Q: What is the target, and where does the binder sit on it?

A: It is a response regulatory domain-containing protein, possibly just one domain of it. The site is a largely hydrophobic surface of strands and helices, bordered by acidic residues. All structures here are computed, and each change in binding is a model's prediction rather than a measurement.

Q: This is the target sequence: MPNILIGDDDEELTQLLQEYLHNHGIHCDCVHDGAAVIQRLKAVAHDDSAYDLLVLDIMMPKIDGLSVLRQLPNISDMPVIMLTAKG

And this is the starting binder: DKEREKLAKKVLIIILEVLQKKAEESKGDVEFEAKYISPDKPTYFIRVYKENGKIYRYYSIYDDGVEVESFKVSSDKDIEEYIKELEKVLQ

The predicted pose of the binder on its target:
Amino acid sequence: MPNILIGDDDEELTQLLQEYLHNHGIHCDCVHDGAAVIQRLKAVAHDDSAYDLLVLDIMMPKIDGLSVLRQLPNISDMPVIMLTAKG
Amino acid sequence: DKEREKLAKKVLIIILEVLQKKAEESKGDVEFEAKYISPDKPTYFIRVYKENGKIYRYYSIYDDGVEVESFKVSSDKDIEEYIKELEKVLQ
């Protein structure tokens, strides 16, 4: 079963996204800031099957999504989907 | 890896459905964007926005920083038809 890490501080969006992904047979874990994304990915770096895709919001507290994207190649070669919301 | 790339493209389409729903629920104008980013591959870009009560969907493809394809679909077109066109582009 595919597994996705989502980094986004909008809990309403992440709940909705998780629901839609689940309906398509895709599991996801959600974290809500850039530091948490980095910590999670480093914690599972020894298991290259833990996550297959990172979905990443640009505007996160602590460490923003662009900073995460810049660090990611040192941790994993997984593909990334960047999300932006302009209200 | 090809399996991860296929997953990412499928998830981008699922994100489109989620963003469509958020736009429908919004009372005012909003704009959402998703970009698929992978080294040495084209960037796929989708946008969903609401303008004066109408929802629009837009995709584009950038290769080496240059837009090589784009497509806009108004809210009066069935989202299922848009997803089919997007799947062709992503395949």

How do they fit together?

A: The binder's first helix lies across the hydrophobic surface, while its first strand pairs with the target strand running from Val80 to Lys86. Each candidate mutates the best design so far and is compared with it.

Q: The first candidate changes binder Arg4 to Ile. The arginine forms salt bridges with target Asp52 and Asp77, hydrogen bonds to the backbone of Asp48 and Tyr51, and rests on Pro79. What happens?

A: Affinity is expected to stay about the same, so the starting design stands. Isoleucine keeps only Pro79, suggesting that those polar contacts add little net benefit.

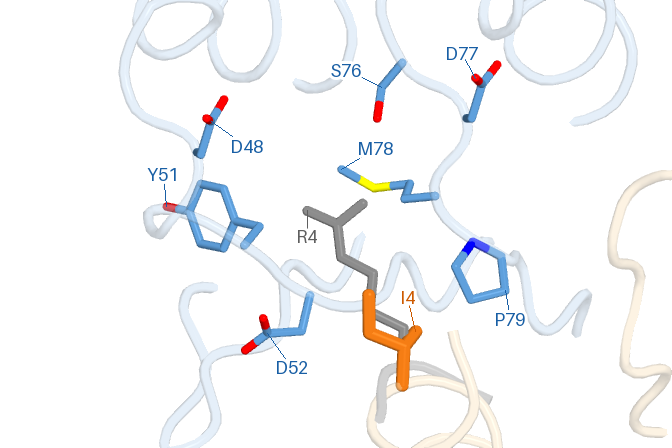
Arg4 to Ile near target Asp48, Asp52 and Pro79, with the old side chain gray, the new one orange and target residues blue. In every panel, a dashed line is a polar contact in that particular model; only those that persist from model to model count as bonds in the text.

Q: What about Leu7 to Arg, Val11 to Arg and Glu33 to Lys? Leu7 touches target Pro2, Ile26 and Asp52, Val11 meets Ile4, Leu21, Leu53 and Ile81, and Glu33 pairs with Thr84 through its backbone.

A: These are expected to reduce affinity and are dropped. Lys33 keeps the pairing. Both arginines form salt bridges with target Asp52, while binder Arg4 loses its own. Placing charge on a hydrophobic patch probably costs more than the bridges return.

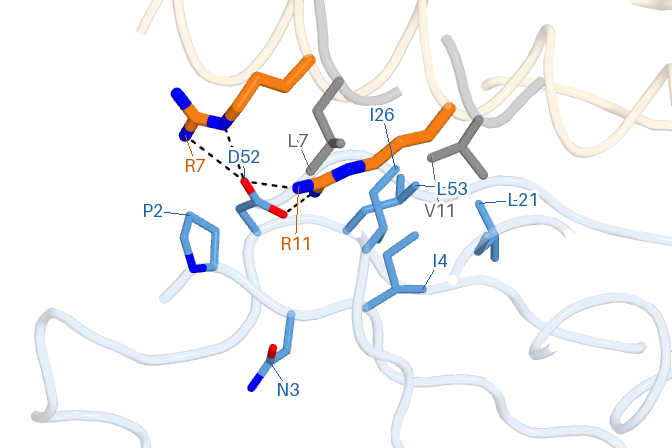
Val11 to Arg and Leu7 to Arg near target Ile4, Ile26, Asp52 and Leu53.

Q: Next come Leu12 to Ile, Ile15 to Ala and Phe32 to Arg. Leu12 contacts target Ile81, Ile15 contacts Val55, Ile81 and Leu83, and Phe32 lies on Ala85.

A: Predicted affinity hardly moves, and none is kept. Ile12 and Ala15 only graze the target, but Arg32 adds a salt bridge with target Asp10, which may offset the lost packing.

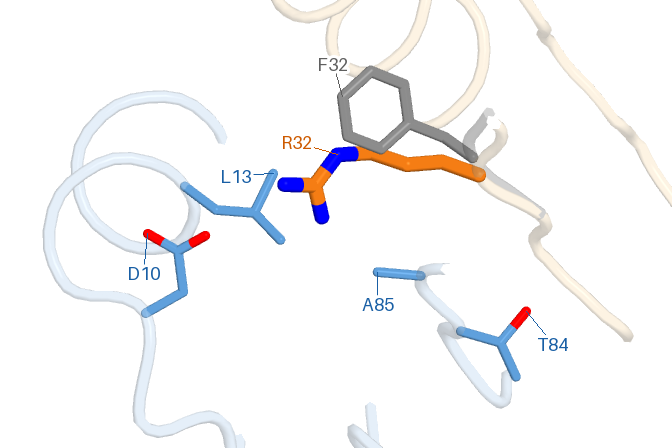
Phe32 to Arg near target Asp10 and Ala85.

Q: And Tyr36 to Ile alone? The tyrosine sits against target Pro79 and Ile81.

A: That is expected to enhance affinity, making this the best design so far. Ile36 keeps just Ile81, and binder Lys35 now packs against target Met82. Isoleucine's branched side chain favors strands, so it may steady the paired edge.

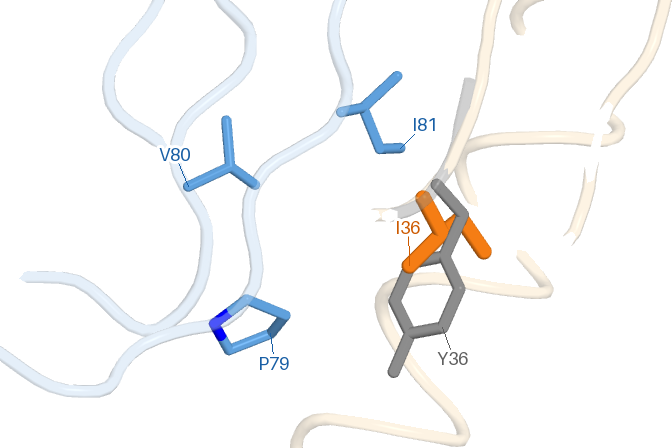
Tyr36 to Ile beside target Pro79, Val80 and Ile81.

Q: With Ile36 in place, what does Phe32 to Tyr do over target Ala85?

A: No real change in affinity is expected, so Phe32 stays. The ring still covers Ala85, and the hydroxyl seems to add nothing.

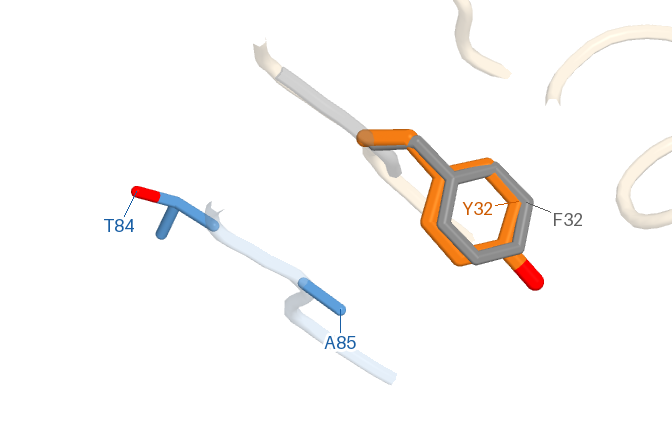
Phe32 to Tyr beside target Thr84 and Ala85.

Q: Binder Val30 only brushes target Lys86. How does Val30 to Ile fare?

A: Affinity should hold level in the model, and valine remains. Ile30 finds no lasting contact, so it probably lies outside the working interface.

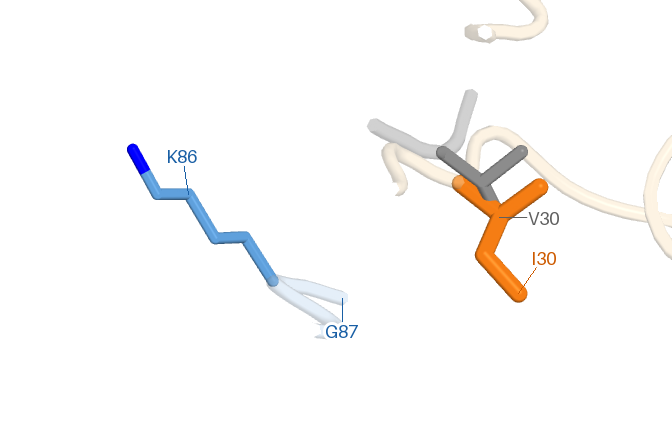
Val30 to Ile near target Lys86 and Gly87.

Q: Consider Leu19 to Pro, Glu33 to Arg and Ile37 to Val. Leu19 has no stable target contact, Glu33 pairs with target Thr84, and Ile37 pairs with Val80 while touching Met82.

A: The set is expected to reduce affinity sharply and is discarded. Both backbone pairings survive, but Val37 loses Met82, and the binder helix loses contacts with target Leu16, His24 and Ile81. Pro19, still clear of the target, is the likeliest cause because proline disrupts helices.

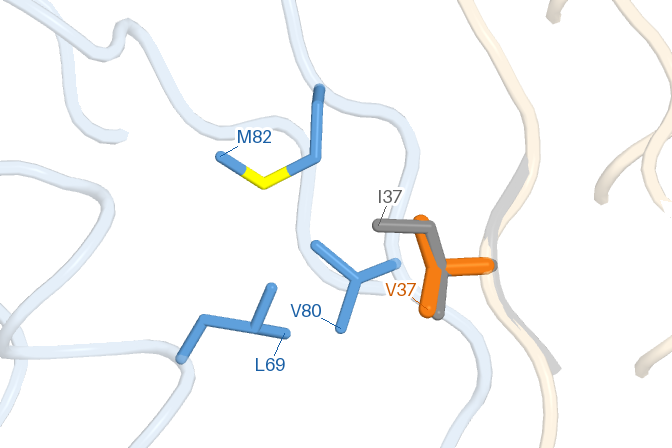
Ile37 to Val near target Leu69, Val80 and Met82.

Q: What of Ala34 to Ile? The alanine lightly touches target Ile81, Met82 and Leu83.

A: This single mutation is expected to reduce affinity greatly, so alanine stays. Ile34 packs against Leu83, but binder Ala8 loses target Pro79 and binder Leu12 loses Ile81. The extra bulk probably forces the neighboring helix to shift.

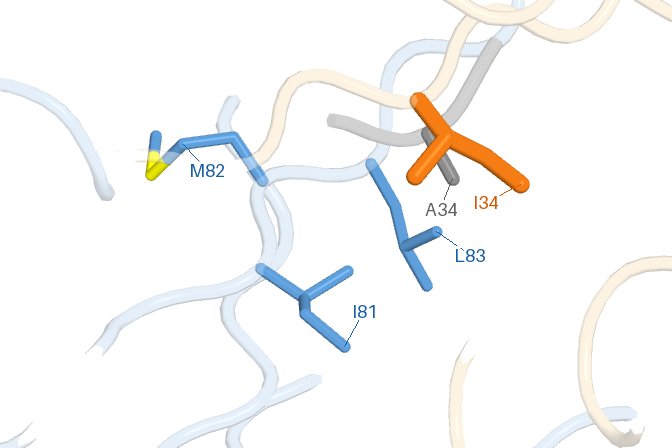
Ala34 to Ile beside target Ile81, Met82 and Leu83.

Q: Suppose Ile37, with its contacts to target Val80 and Met82, becomes Met.

A: Expected affinity is essentially unchanged, and Ile37 is retained. Methionine makes the same contacts, apparently serving equally well.

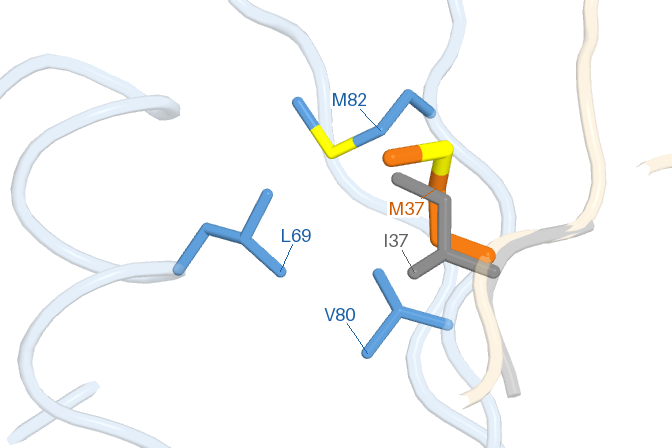
Ile37 to Met near target Val80 and Met82.

Q: Now take Arg4 to Lys, Lys35 to Thr and Tyr82 to Phe. Arg4 engages the target's acidic rim, Lys35 pairs with and packs against target Met82, and binder Tyr82 has no regular target contact.

A: Together they are expected to enhance affinity, and all three join the best design so far. Lys4 retains target Asp48, Asp52 and Pro79 without the salt bridges, Thr35 keeps the backbone pairing, and Phe82 stays off the target. Binder Ile15 gains contact with target Val55. Threonine's liking for strands may help, but the credit cannot be divided.

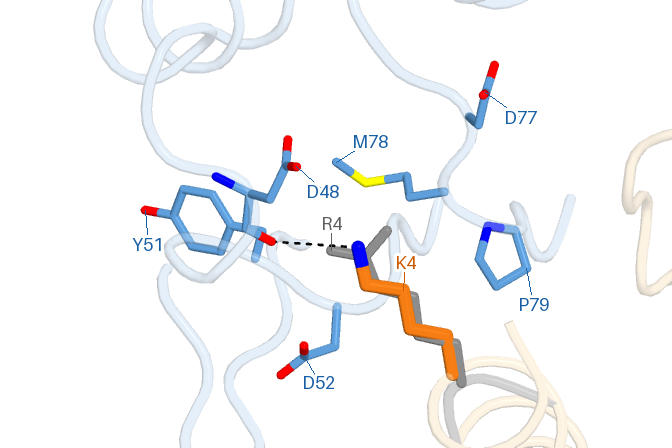
Arg4 to Lys near target Asp48, Asp52 and Pro79.

Q: From there, how do Lys4 to Val, Lys10 to Asp and Ile15 to Asn compare? Lys4 meets target Asp48, Asp52 and Pro79, Lys10 lies on His24 and Ile26, and Ile15 on Val55, Ile81 and Leu83.

A: They are expected to reduce affinity substantially and are left behind. Val4 keeps only Pro79, Asp10 loses contact, and Asn15 touches target Leu17 instead. Since the candidate with Ala15 held level, putting a polar group among hydrophobic residues may matter more than losing bulk.

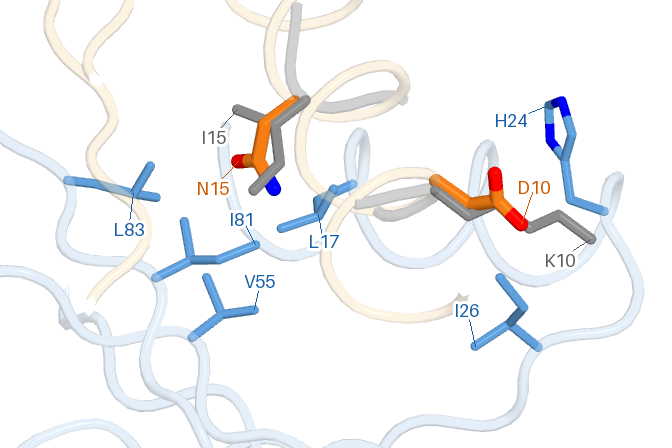
Ile15 to Asn and Lys10 to Asp near target His24, Ile26, Val55 and Leu83.

Q: What about Glu3 to Ala, where the glutamate makes no consistent target contact?

A: Predicted affinity is much the same, so Glu3 stays. Alanine also misses the target, which likely explains it.

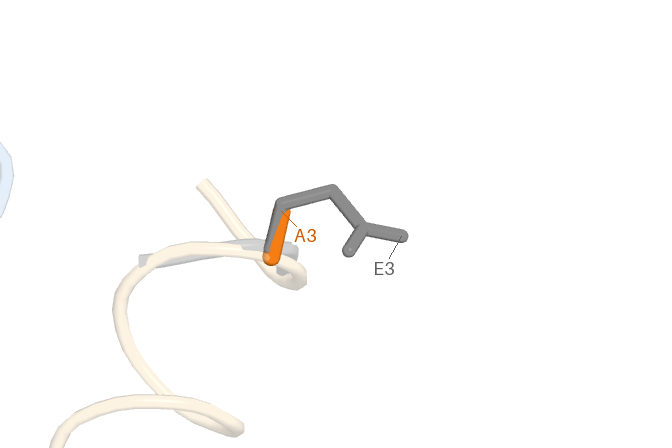
Glu3 to Ala, with no target residue close enough to draw.

Q: Another candidate combines Glu31 to Asp, Phe32 to Met and Ile37 to Val. The old residues meet the backbone of target Lys86, then Ala85, then Val80 and Met82.

A: Affinity is expected to remain similar, and they are not adopted. Met32 and Val37 pack less, while Asp31 adds packing on Lys86 and binder Glu33 forms a salt bridge with it. The backbone bonds persist, perhaps mattering more than these side chains.

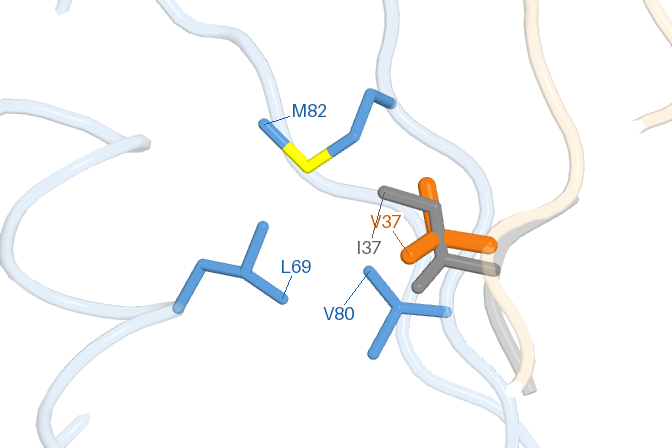
Ile37 to Val near target Leu69, Val80 and Met82.

Q: And Lys4 to Tyr, Ala8 to Leu and Lys10 to His? Lys4 sits by target Asp48, Asp52 and Pro79, Ala8 on Pro79, and Lys10 on His24 and Ile26.

A: The model expects them to reduce affinity markedly, so none is kept. Tyr4 and His10 scarcely reach the target. Leu8 contacts target Leu53 and Ile81, while binder Ile36 loses Ile81, which hints at crowding.

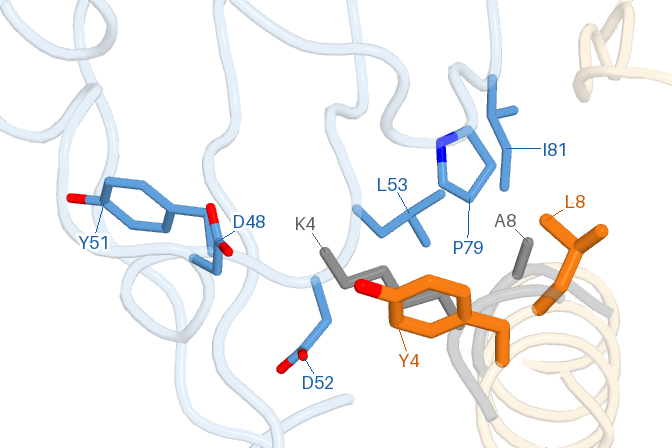
Lys4 to Tyr and Ala8 to Leu near target Asp52, Leu53, Pro79 and Ile81.

Q: Next are Leu12 to His, Lys22 to Glu and Ile37 to Trp. Leu12 touches target Ile81, Lys22 touches Leu16 and forms a salt bridge with Glu12, and Ile37 meets Val80 and Met82.

A: This combination is expected to reduce affinity and is set aside. His12 and Trp37 preserve the old contacts. Glu22 lies against target Leu13 and Leu16 without the salt bridge, and its charge plausibly clashes with that acidic neighborhood.

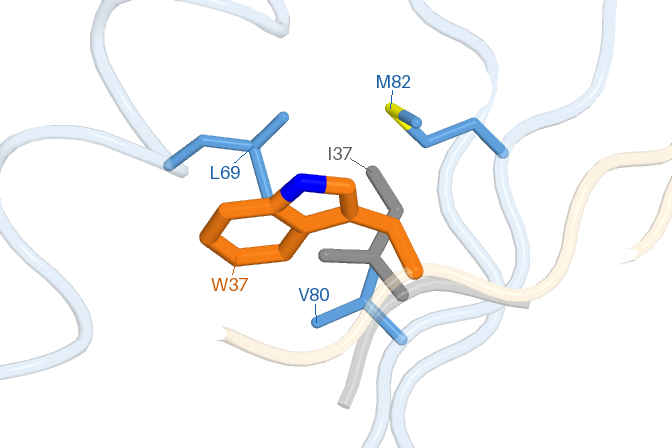
Ile37 to Trp near target Val80 and Met82.

Q: What follows from Leu7 to Arg, Ile14 to Val and Ala34 to Tyr? Leu7 covers target Pro2, Ile26 and Asp52, Ile14 covers Tyr20, Leu21 and His24, and Ala34 skims the target strand.

A: They are expected to reduce affinity severely and go no further. Arg7 forms a salt bridge with Asp52 but loses Ile26, and Val14 keeps its partners. Tyr34 presses on target Ile81 and Leu83, while binder Val11 loses Ile81. As with Ile34, bulk here probably displaces the helix.

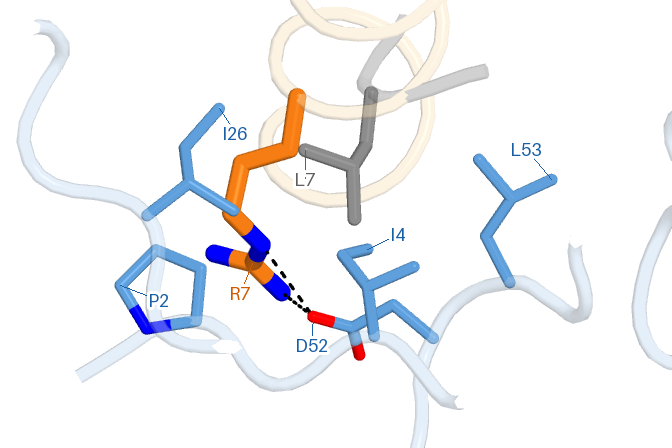
Leu7 to Arg near target Pro2, Ile26 and Asp52.

Q: How about Lys4 to His, Lys10 to Leu and Ile37 to Phe? Their present target partners include Asp48 and Asp52, His24 and Ile26, and Val80 and Met82, respectively.

A: These are expected to reduce affinity, so the best design so far stands. His4 hydrogen bonds to Asp52 instead of Asp48, Leu10 only grazes Ile26, and Phe37 keeps its contacts. Lost packing at position 10 may contribute.

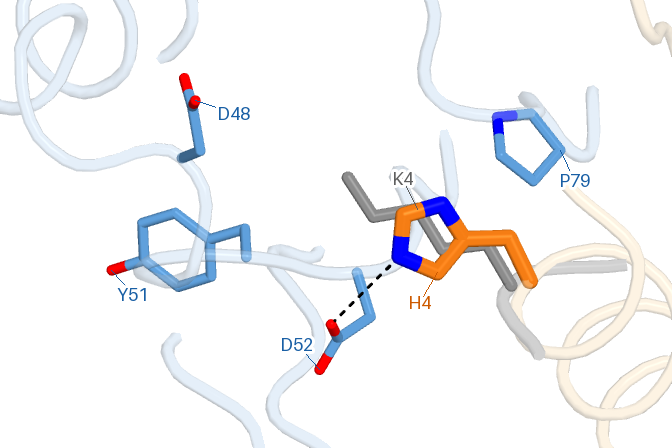
Lys4 to His near target Asp48, Asp52 and Pro79.

Q: Then come Leu19 to Arg, Glu31 to Ala and Glu33 to Ala. Leu19 stays clear of the target, and the glutamates pair with the backbone of target Lys86 and Thr84.

A: The three are expected to reduce affinity and are not carried forward. Both pairings remain, Arg19 reaches target Leu13, and binder Ile15 loses target Val55. The contacts offer no clear explanation.

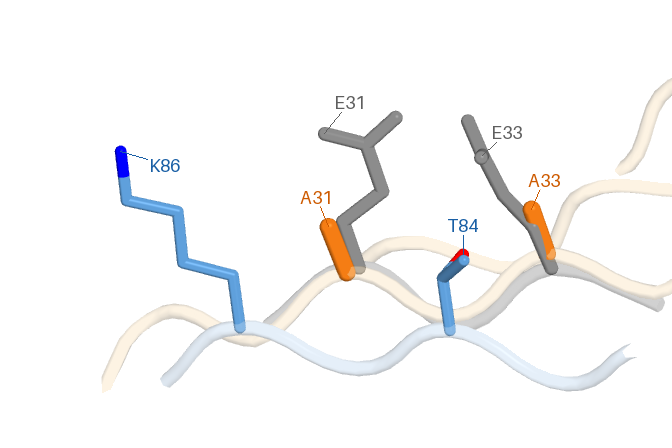
Glu33 to Ala and Glu31 to Ala beside target Thr84 and Lys86.

Q: What about Glu17 to Leu, Glu31 to Asp and Phe32 to Tyr? The old residues meet target Tyr20, Lys86 and Ala85, respectively.

A: Little difference in affinity is expected, and none is taken up. Leu17 and Tyr32 keep their partners, while Asp31 loses its backbone bond, suggesting some tolerance at this end of the strand.

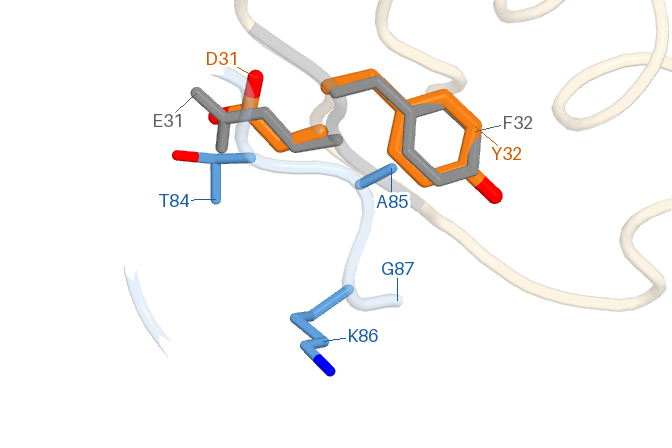
Phe32 to Tyr and Glu31 to Asp beside target Thr84, Ala85 and Lys86.

Q: Which design is best overall?

A: The one carrying Arg4 to Lys, Lys35 to Thr, Tyr36 to Ile and Tyr82 to Phe. Its interface is confidently predicted, and the mutations are expected to enhance affinity over the start.

Its sequence is: DKEKEKLAKKVLIIILEVLQKKAEESKGDVEFEATIISPDKPTYFIRVYKENGKIYRYYSIYDDGVEVESFKVSSDKDIEEFIKELEKVLQ

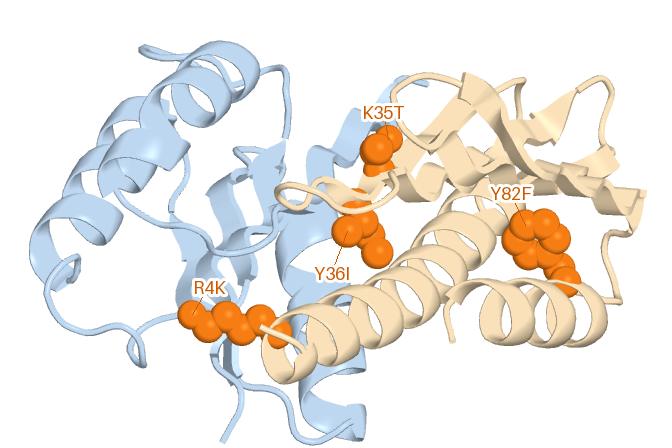
The final complex, with the target pale blue, the binder pale orange and side chains that differ from the start as orange spheres.

Q: What does this target want from a binder?

A: The predictions favor an unbroken helix presenting hydrophobic side chains at binder positions 7, 11, 12, 14, 15 and 18, beside a strand whose backbone pairs with target Val80, Met82, Thr84 and Lys86. That strand does best with a small Ala34 and branched Ile36, possibly helped by Thr35. Positions 32 and 37 accept some substitution, and lysines suit positions 4, 10 and 22 along the rim.

Bulk at position 34 is the clearest thing to avoid. On less certain evidence from combined mutations, the predictions also disfavor charge at 7 and 11, a large residue at 8, a polar one at 15, proline in the helix and an acid at 22.